# Side-chain changes in a minibinder designed against RsmD

Target, the 16S rRNA (guanine(966)-N(2))-methyltransferase RsmD: MLGKVRPTTGKVLESILSTLDDYWEGARVLDLFAGSGSLGLAAQAHGAREVVAVEGHSKVAAPLRKKLQLIVGVLPAALSKVEGRFDIILGDPPYGVPEGPSTLALLSPLLEPDGWIVWEHHHKDPYPDPVPGLSLWRCRRFGETAVSYYRQGGISPD

Starting binder: GHHHHGEEEEEEEEEEELEEFAEAALPALIKIFSQNPNYSPEDFEELFETAMKSYAAYLKKNQ

The two are predicted to dock like this:
């Protein structure tokens, strides 16, 4: 089974870029499970002021060092190396790995109040519902791929 | 319902994987909590428990 690690398709990428069209310019962006960096680089090209990429495989990550701020580390543990909060958090975990849903469950404290989390996953992967501190805004399906969009939710009472 | 020795071995392997995951996740959660003083210990606990349950549910789905 060679489908556990898949690059984001152009159709999926264009949908993500279009959906958040009003939010990229000036954004601080976190790109989790970055792989080749396609999501983070697209964010940068659309005006993000800072992109931090996290990738566990150093050889996969090496080309990104010249282009993005890179943290090499396995998720979720590598989140301990991430500083501050983000306007947009992107995730594209390999399909079929438990680190995808378990990392997502930890992210609400890293998100700015008006921020977005965009999570690309297999539509049948068992993702938590609800995700603590997040509100699911929309889930879009492209074949076997689902892209879930989250906003801040009810875990941070004032 | 089936009676298999494989089920008992799988449960022991799942418990070991969950412990390893917990050890990997806890430093991240501690850092997150230290950076978010408005979060209560109960909020921290909910994040951790959801992450653990998500990991465990995935292990069972893929058996």
């Amino acid at each position: 089974m060679l489908g556990k690690v898949r690059p984001t398709t152009g159709k999926v990428l264009e949908s993500i870029l279009s959906t958040l069209d009003d939010y990229w310019e000036g954004a601080r962006v976190l790109d989790l499970f970055a792989g080749s960096g396609s999501l983070g680089l697209a964010a940068q090209a659309h005006g993000a002021r800072e992109v931090v990429a996290v990738e566990g495989h150093s050889k996969v990550a090496a080309p990104l060092r010249k282009k993005l701020q890179l943290i090499v580390g396995v998720l979720p543990a590598a989140l301990s190396k991430v500083e501050g909060r983000f306007d947009i958090i992107l995730g594209d975990p390999p399909y079929g790995v438990p680190e995808g849903p378990s990392t997502l469950a930890l992210l609400s404290p890293l998100l700015e109040p008006d921020g977005w989390i965009v999570w690309e996953h297999h539509h049948k992967d068992p993702y938590p519902d609800p995700v603590p501190g997040l509100s699911l805004w929309r889930c879009r399906r492209f074949g076997e791929t689902a892209v879930s969009y989250y906003r801040q939710g009810g875990i941070s009472p004032d | 319902g089936h009676h298999h020795h494989g089920e008992e071995e799988e449960e022991e392997e799942e418990e070991e994987e969950l412990e390893e995951f917990a050890e990997a996740a806890l430093p991240a959660l501690i850092k997150i909590f230290s950076q978010n003083p408005n979060y209560s210990p109960e909020d921290f606990e909910e994040l951790f428990e959801t992450a653990m349950k998500s990991y465990a549910a995935y292990l069972k789905k893929n058996q």

The site combined helical segments (around target Pro76–Ser80 and Pro98–Leu110) with neighboring loops. It was rich in proline and leucine, with Glu83 and Arg85 along a polar edge. The binder met it with two helices and their connecting loop. Below, residues numbered up to 63 are the binder's, and all higher numbers are the target's.

All structures and binding outcomes here were predicted by computation, and none was measured in an assay. Each variant was built on and compared with the reference, the best design up to that point.

## Helix 2 and the connecting loop

S54H underperformed the starting design in silico. Midway along helix 2, histidine lay against target Pro101 as serine had, so the larger polar ring found no new partner. Elsewhere, Thr50 lost contact with Pro128, and Lys31 lost its hydrogen bond to the Ser80 backbone.

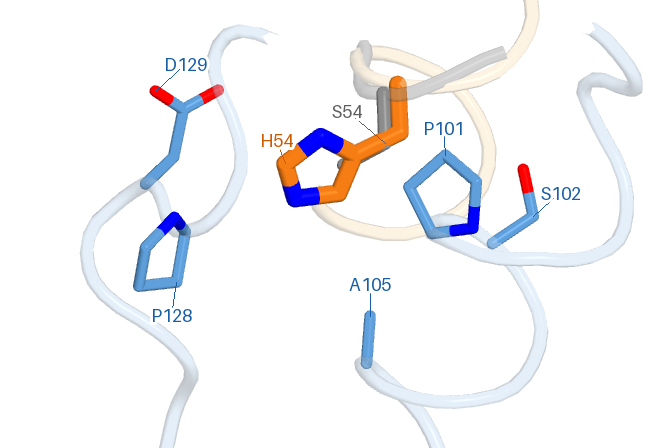
S54H is shown with target Pro101, Ser102, Ala105 and Pro128, with the old side chain gray, the new one orange and target residues blue. Here and below, any dashes link polar atoms that lie close in one sampled model; the text goes by what most predictions agree on, which may be fewer bonds.

With S54I, predicted affinity rose. Isoleucine kept the Pro101 contact and also reached target Ser102 and Pro128. A branched hydrocarbon probably suited these nonpolar proline rings better than serine or histidine did. This variant became the reference.

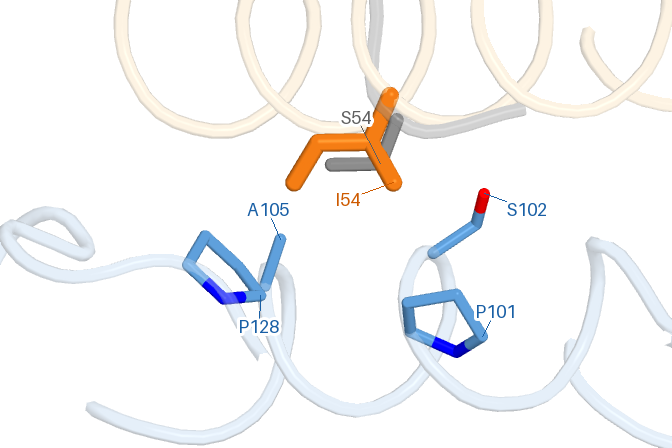
S54I is shown with target Pro101, Ser102 and Pro128.

Y39L+L59Y was predicted to boost binding further. In the loop, leucine preserved tyrosine's contact with target Pro109. Late in helix 2, Tyr59 rested on Pro98, which leucine had only grazed, and Tyr58 gained a hydrogen bond to the Pro126 backbone. Better coverage of Pro98 may have helped, although neither change was tried alone. Both were carried forward.

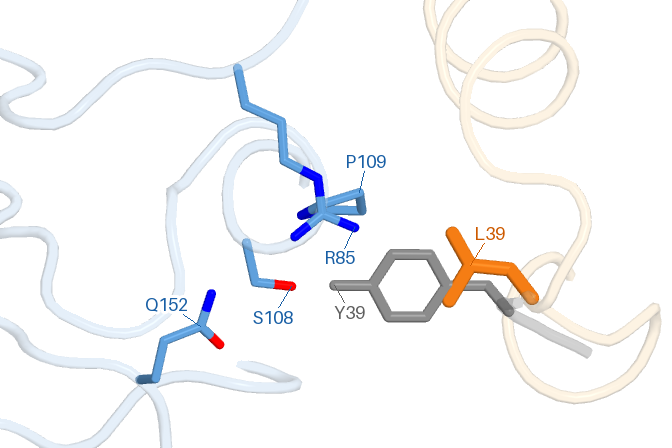
Y39L is shown with target Arg85, Ser108 and Pro109.

The modelled interface deteriorated sharply with L29M+Y58W. In helix 1, methionine met target Leu106 just as leucine had. Trp58 spread across more of the target, from Gly96 to Pro126, but lacked tyrosine's hydrogen bond to the Pro126 backbone. The Tyr59–Pro98 contact and the Lys61–Asp125 salt bridge also disappeared. The bulky indole may have disturbed its neighbors, though methionine could have shared the blame.

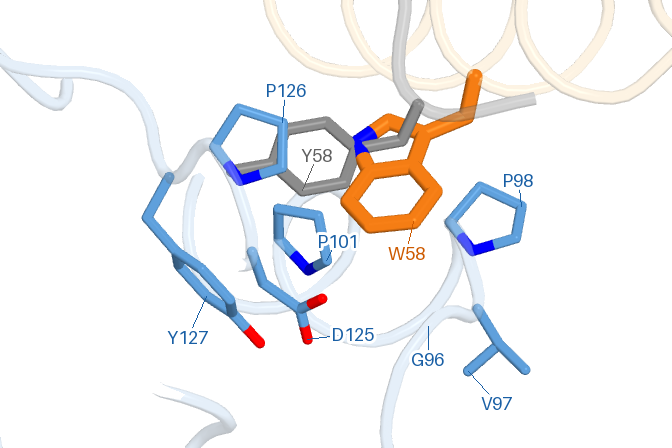
Y58W is shown with target Gly96, Val97, Pro98, Pro101, Asp125 and Pro126.

A51Y+K61Y was predicted to diminish binding. Ala51 had sat against target Leu106; tyrosine extended to Pro76 and Ser102 as well, while binder Phe21 lost Pro76, suggesting competition for space. Tyr61 gave up lysine's salt bridge with Asp125 and only brushed Lys124.

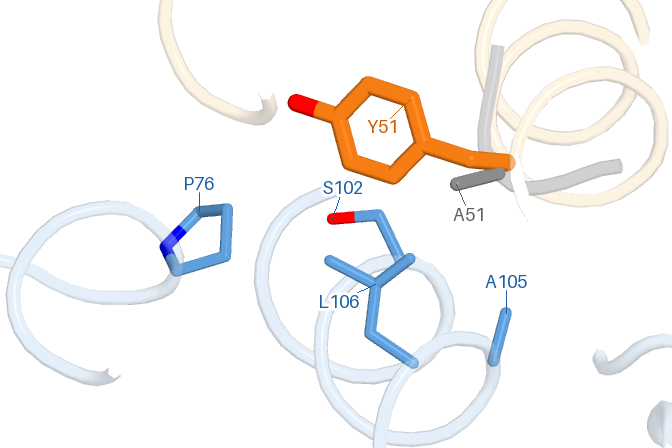
A51Y is shown with target Pro76, Ser102 and Leu106.

I54Y+N62V also fell short of the reference in silico. Tyr54 retained Pro101 and Pro128, added Ala105 and hydrogen-bonded to the Pro130 backbone. Near the binder's C terminus, however, valine could not reproduce asparagine's hydrogen bond to the Gly96 backbone, although Tyr58 formed one there. Tyr55 lost its bonds to Glu99 and Ser102. The new contacts apparently did not offset the rearrangement.

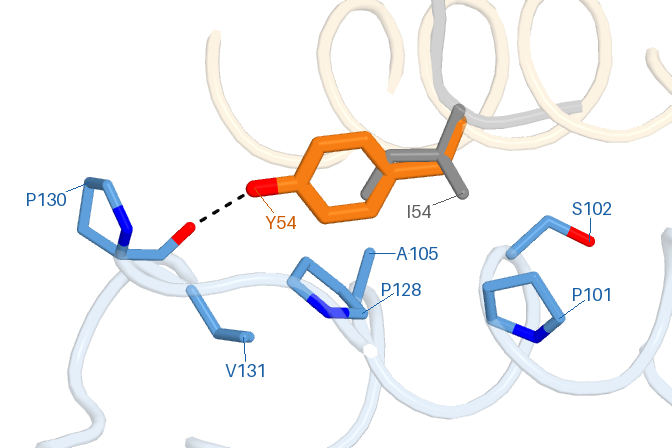
I54Y is shown with target Pro101, Ala105, Pro128 and Pro130.

For A51R+Y59F, predicted affinity fell steeply, and the complex could not be modelled with confidence. In the reference, Ala51 touched target Leu106 and Tyr59 touched Pro98. Phenylalanine removed only a hydroxyl, so a long, charged arginine in alanine's small, nonpolar space was the likelier cause.

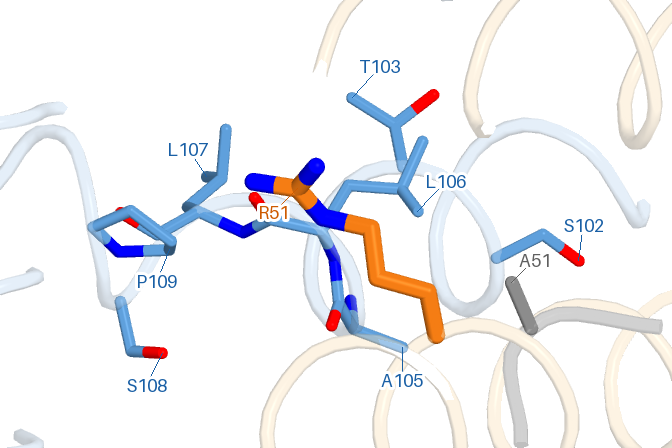
A51R is overlaid on the reference pose, with target Ser102, Ala105, Leu106 and Pro109.

E46R left predicted binding essentially unchanged. Early in helix 2, arginine leaned on target Pro132 as glutamate had. The tolerated charge reversal suggested that this contact relied on the hydrocarbon part of the side chain. The reference kept Glu46.

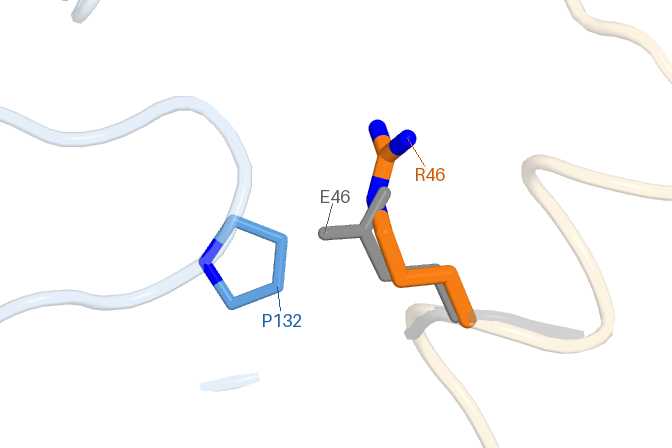
E46R is shown with target Pro132.

## Helix 1 and the adjoining surface

I32F+L39F underperformed in silico. Phe32 contacted target Pro109 and Leu110, and Phe39 contacted Pro109, the same partners as before. Meanwhile, Gln35 lost its hydrogen bonds to the Val82 and Gly84 backbones. The added bulk may have shifted the end of helix 1 relative to the polar edge.

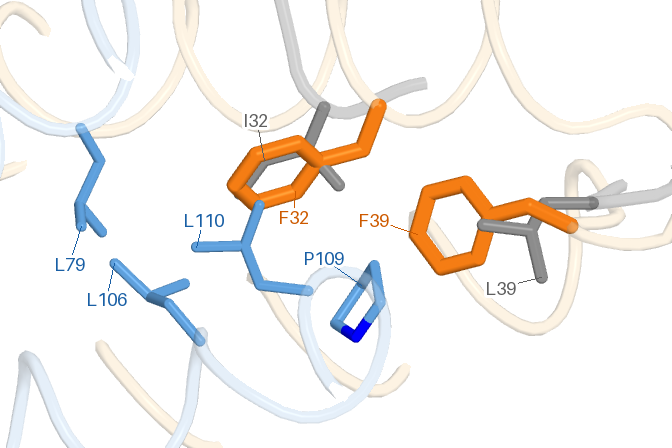
I32F+L39F is shown with target Leu79, Leu106, Pro109 and Leu110.

A24L made no appreciable difference to the modelled interface. Leucine covered target Pro76 and Ala77, as alanine had, and a backbone-to-backbone hydrogen bond formed with Ala77, while Tyr59 lost Pro98. The position seemed to have room for a larger side chain without rewarding it, and the change was dropped.

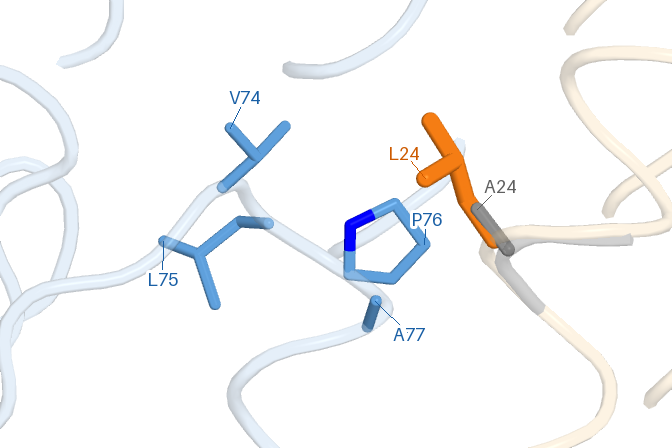
A24L is shown with target Pro76 and Ala77.

F21Y+A24S performed on a par with the reference in silico. Tyr21 kept phenylalanine's contacts with target Pro76 and Ser102 and added hydrogen bonds to Ser102. Ser24 stayed on Pro76 and traded alanine's packing on Ala77 for hydrogen bonds to its backbone. Tyr55, however, lost its bonds to Glu99 and Ser102, so gains and losses may have cancelled. Neither change was retained.

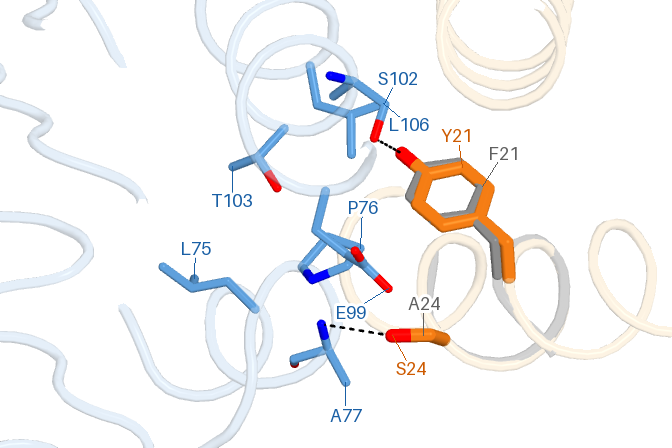
F21Y+A24S is shown with target Pro76, Ala77 and Ser102.

Predicted affinity fell with L47A+Y55F, both in the neighboring helix 2. Leu47 had bridged target Pro109 and Pro132, whereas alanine made only glancing contacts. Phe55 kept the packing on Pro98, Glu99 and Ser102 but had no hydroxyl to bond with Glu99. In helix 1, Gln35 again lost its hydrogen bonds. Any of these losses could have contributed.

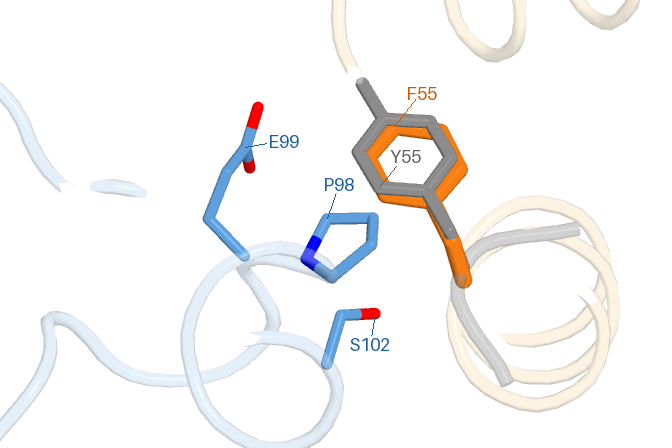
Y55F is shown with target Pro98, Glu99 and Ser102.

K31G+Q35Y was predicted to diminish binding severely. Glycine removed Lys31's salt bridge with target Glu83 and most of its contact with Ser80. Tyr35 lay against Glu83 but replaced neither of glutamine's hydrogen bonds, to the Val82 and Gly84 backbones. Helix 1 thus lost its polar links to this edge, and glycine may also have destabilized the helix itself.

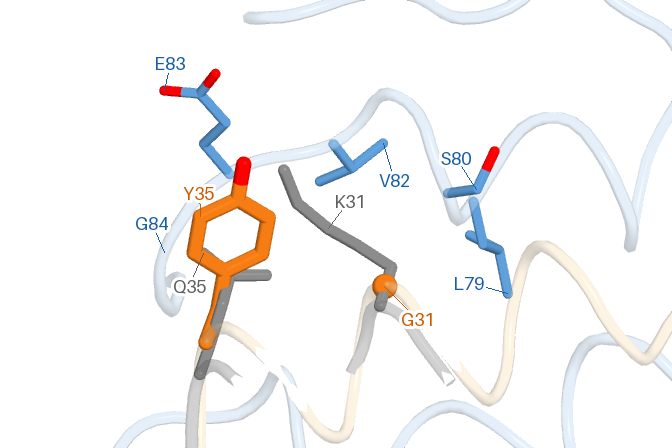
K31G+Q35Y is shown with target Ser80, Val82, Glu83 and Gly84.

A28F+K31Y underperformed by a wide margin in silico, yielding no reliable binding arrangement. In the reference, Ala28 sat against target Leu79, where a phenyl ring might not fit. Tyrosine also lacked the charge with which Lys31 had paired with Glu83. Without a dependable structure, both explanations remained tentative.

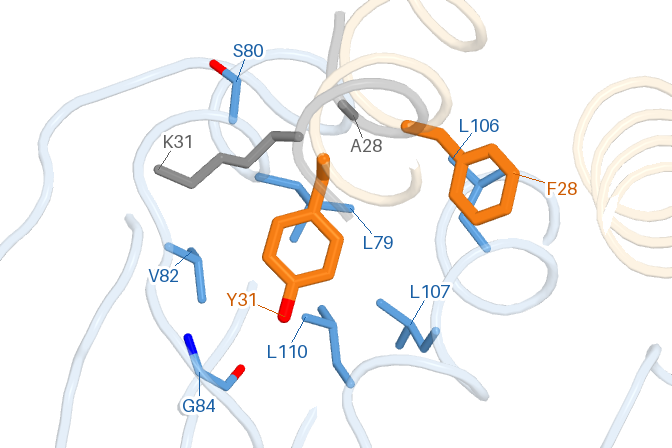
A28F+K31Y is overlaid on the reference pose, with target Leu79, Ser80, Val82 and Leu106.

## Helix 2 along the target's prolines

The modelled interface improved with E46Y+Y58V. Tyr46 took over glutamate's contact with target Pro132, and nearby Asp43 and Leu47 picked up Ile155. Val58 touched only Pro98, giving up tyrosine's Pro101 contact and Pro126 hydrogen bond; the Lys61–Asp125 salt bridge was also lost. An aromatic ring may have suited Pro132, or the smaller valine may have let the helix settle, but the contacts did not clearly explain the gain. Both changes entered the reference.

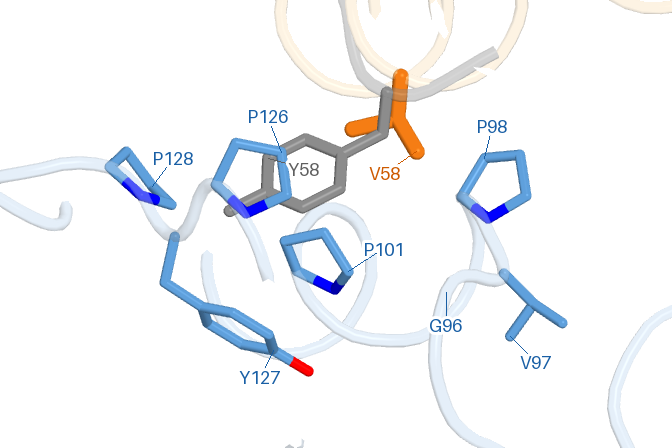
Y58V is shown with target Pro98, Pro101 and Pro126.

With P27T+A51H, predicted affinity dropped sharply. In helix 1, threonine contacted target Ala77, whereas proline had only skimmed Ser80. His51 exchanged alanine's packing on Leu106 for a hydrogen bond to Ser102, and the Phe21–Pro76, Ile32–Leu110 and Leu47–Pro109 contacts were lost. As with tyrosine and arginine, a large residue at position 51 plausibly disrupted the central fit, though each came with another change.

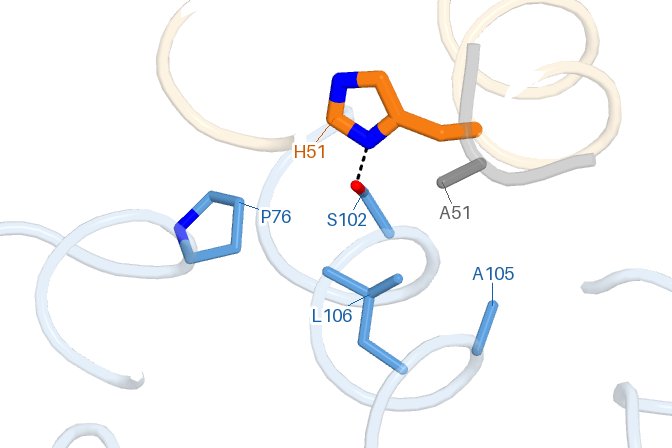
A51H is shown with target Pro76, Ser102 and Leu106.

## The assembled interface

The best design carried Y39L+E46Y+S54I+Y58V+L59Y. It far outperformed the starting binder in silico, and its interface was predicted with confidence.

Final binder: GHHHHGEEEEEEEEEEELEEFAEAALPALIKIFSQNPNLSPEDFEYLFETAMKIYAAVYKKNQ

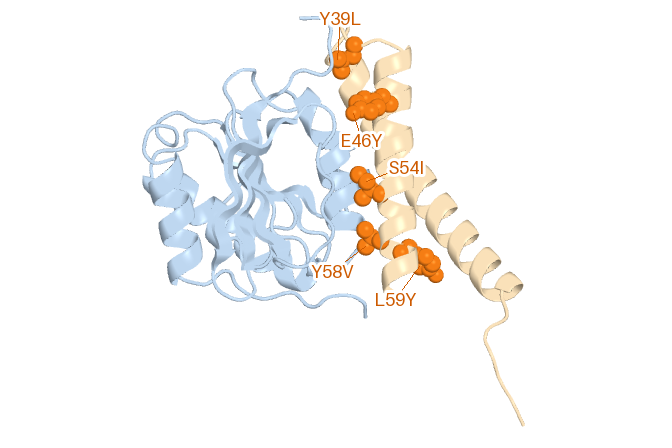
The final complex is shown with the target pale blue, the binder pale orange and side chains that differ from the start as orange spheres.

The predictions favored close nonpolar packing on the target's prolines and leucines. Binder Phe21 covered Pro76, Leu29 met Leu106, Ile32, Leu39 and Leu47 gathered around Pro109, and Tyr55 lay over Pro98. A branched aliphatic residue at position 54, spanning Pro101 and Pro128, was the only gain traced to a single change. Tyr46, Val58 and Tyr59, like Leu39, were favored only as members of pairs.

At the polar edge, the predictions favored keeping a positive charge at position 31 for target Glu83 and a hydrogen-bonding amide at position 35 for the Gly84 backbone; Asn36 and Asn62 also bonded to Arg85 and Gly96. Positions 21, 24 and 46 tolerated some variation. Mostly on evidence from paired changes, the models argued for keeping alanine at 51 and probably 28, and against shortening Leu47, placing phenylalanine at both 32 and 39, or adding larger rings at 54 and 58. Extra contacts from a bulkier side chain often came with losses elsewhere and no predicted gain in affinity.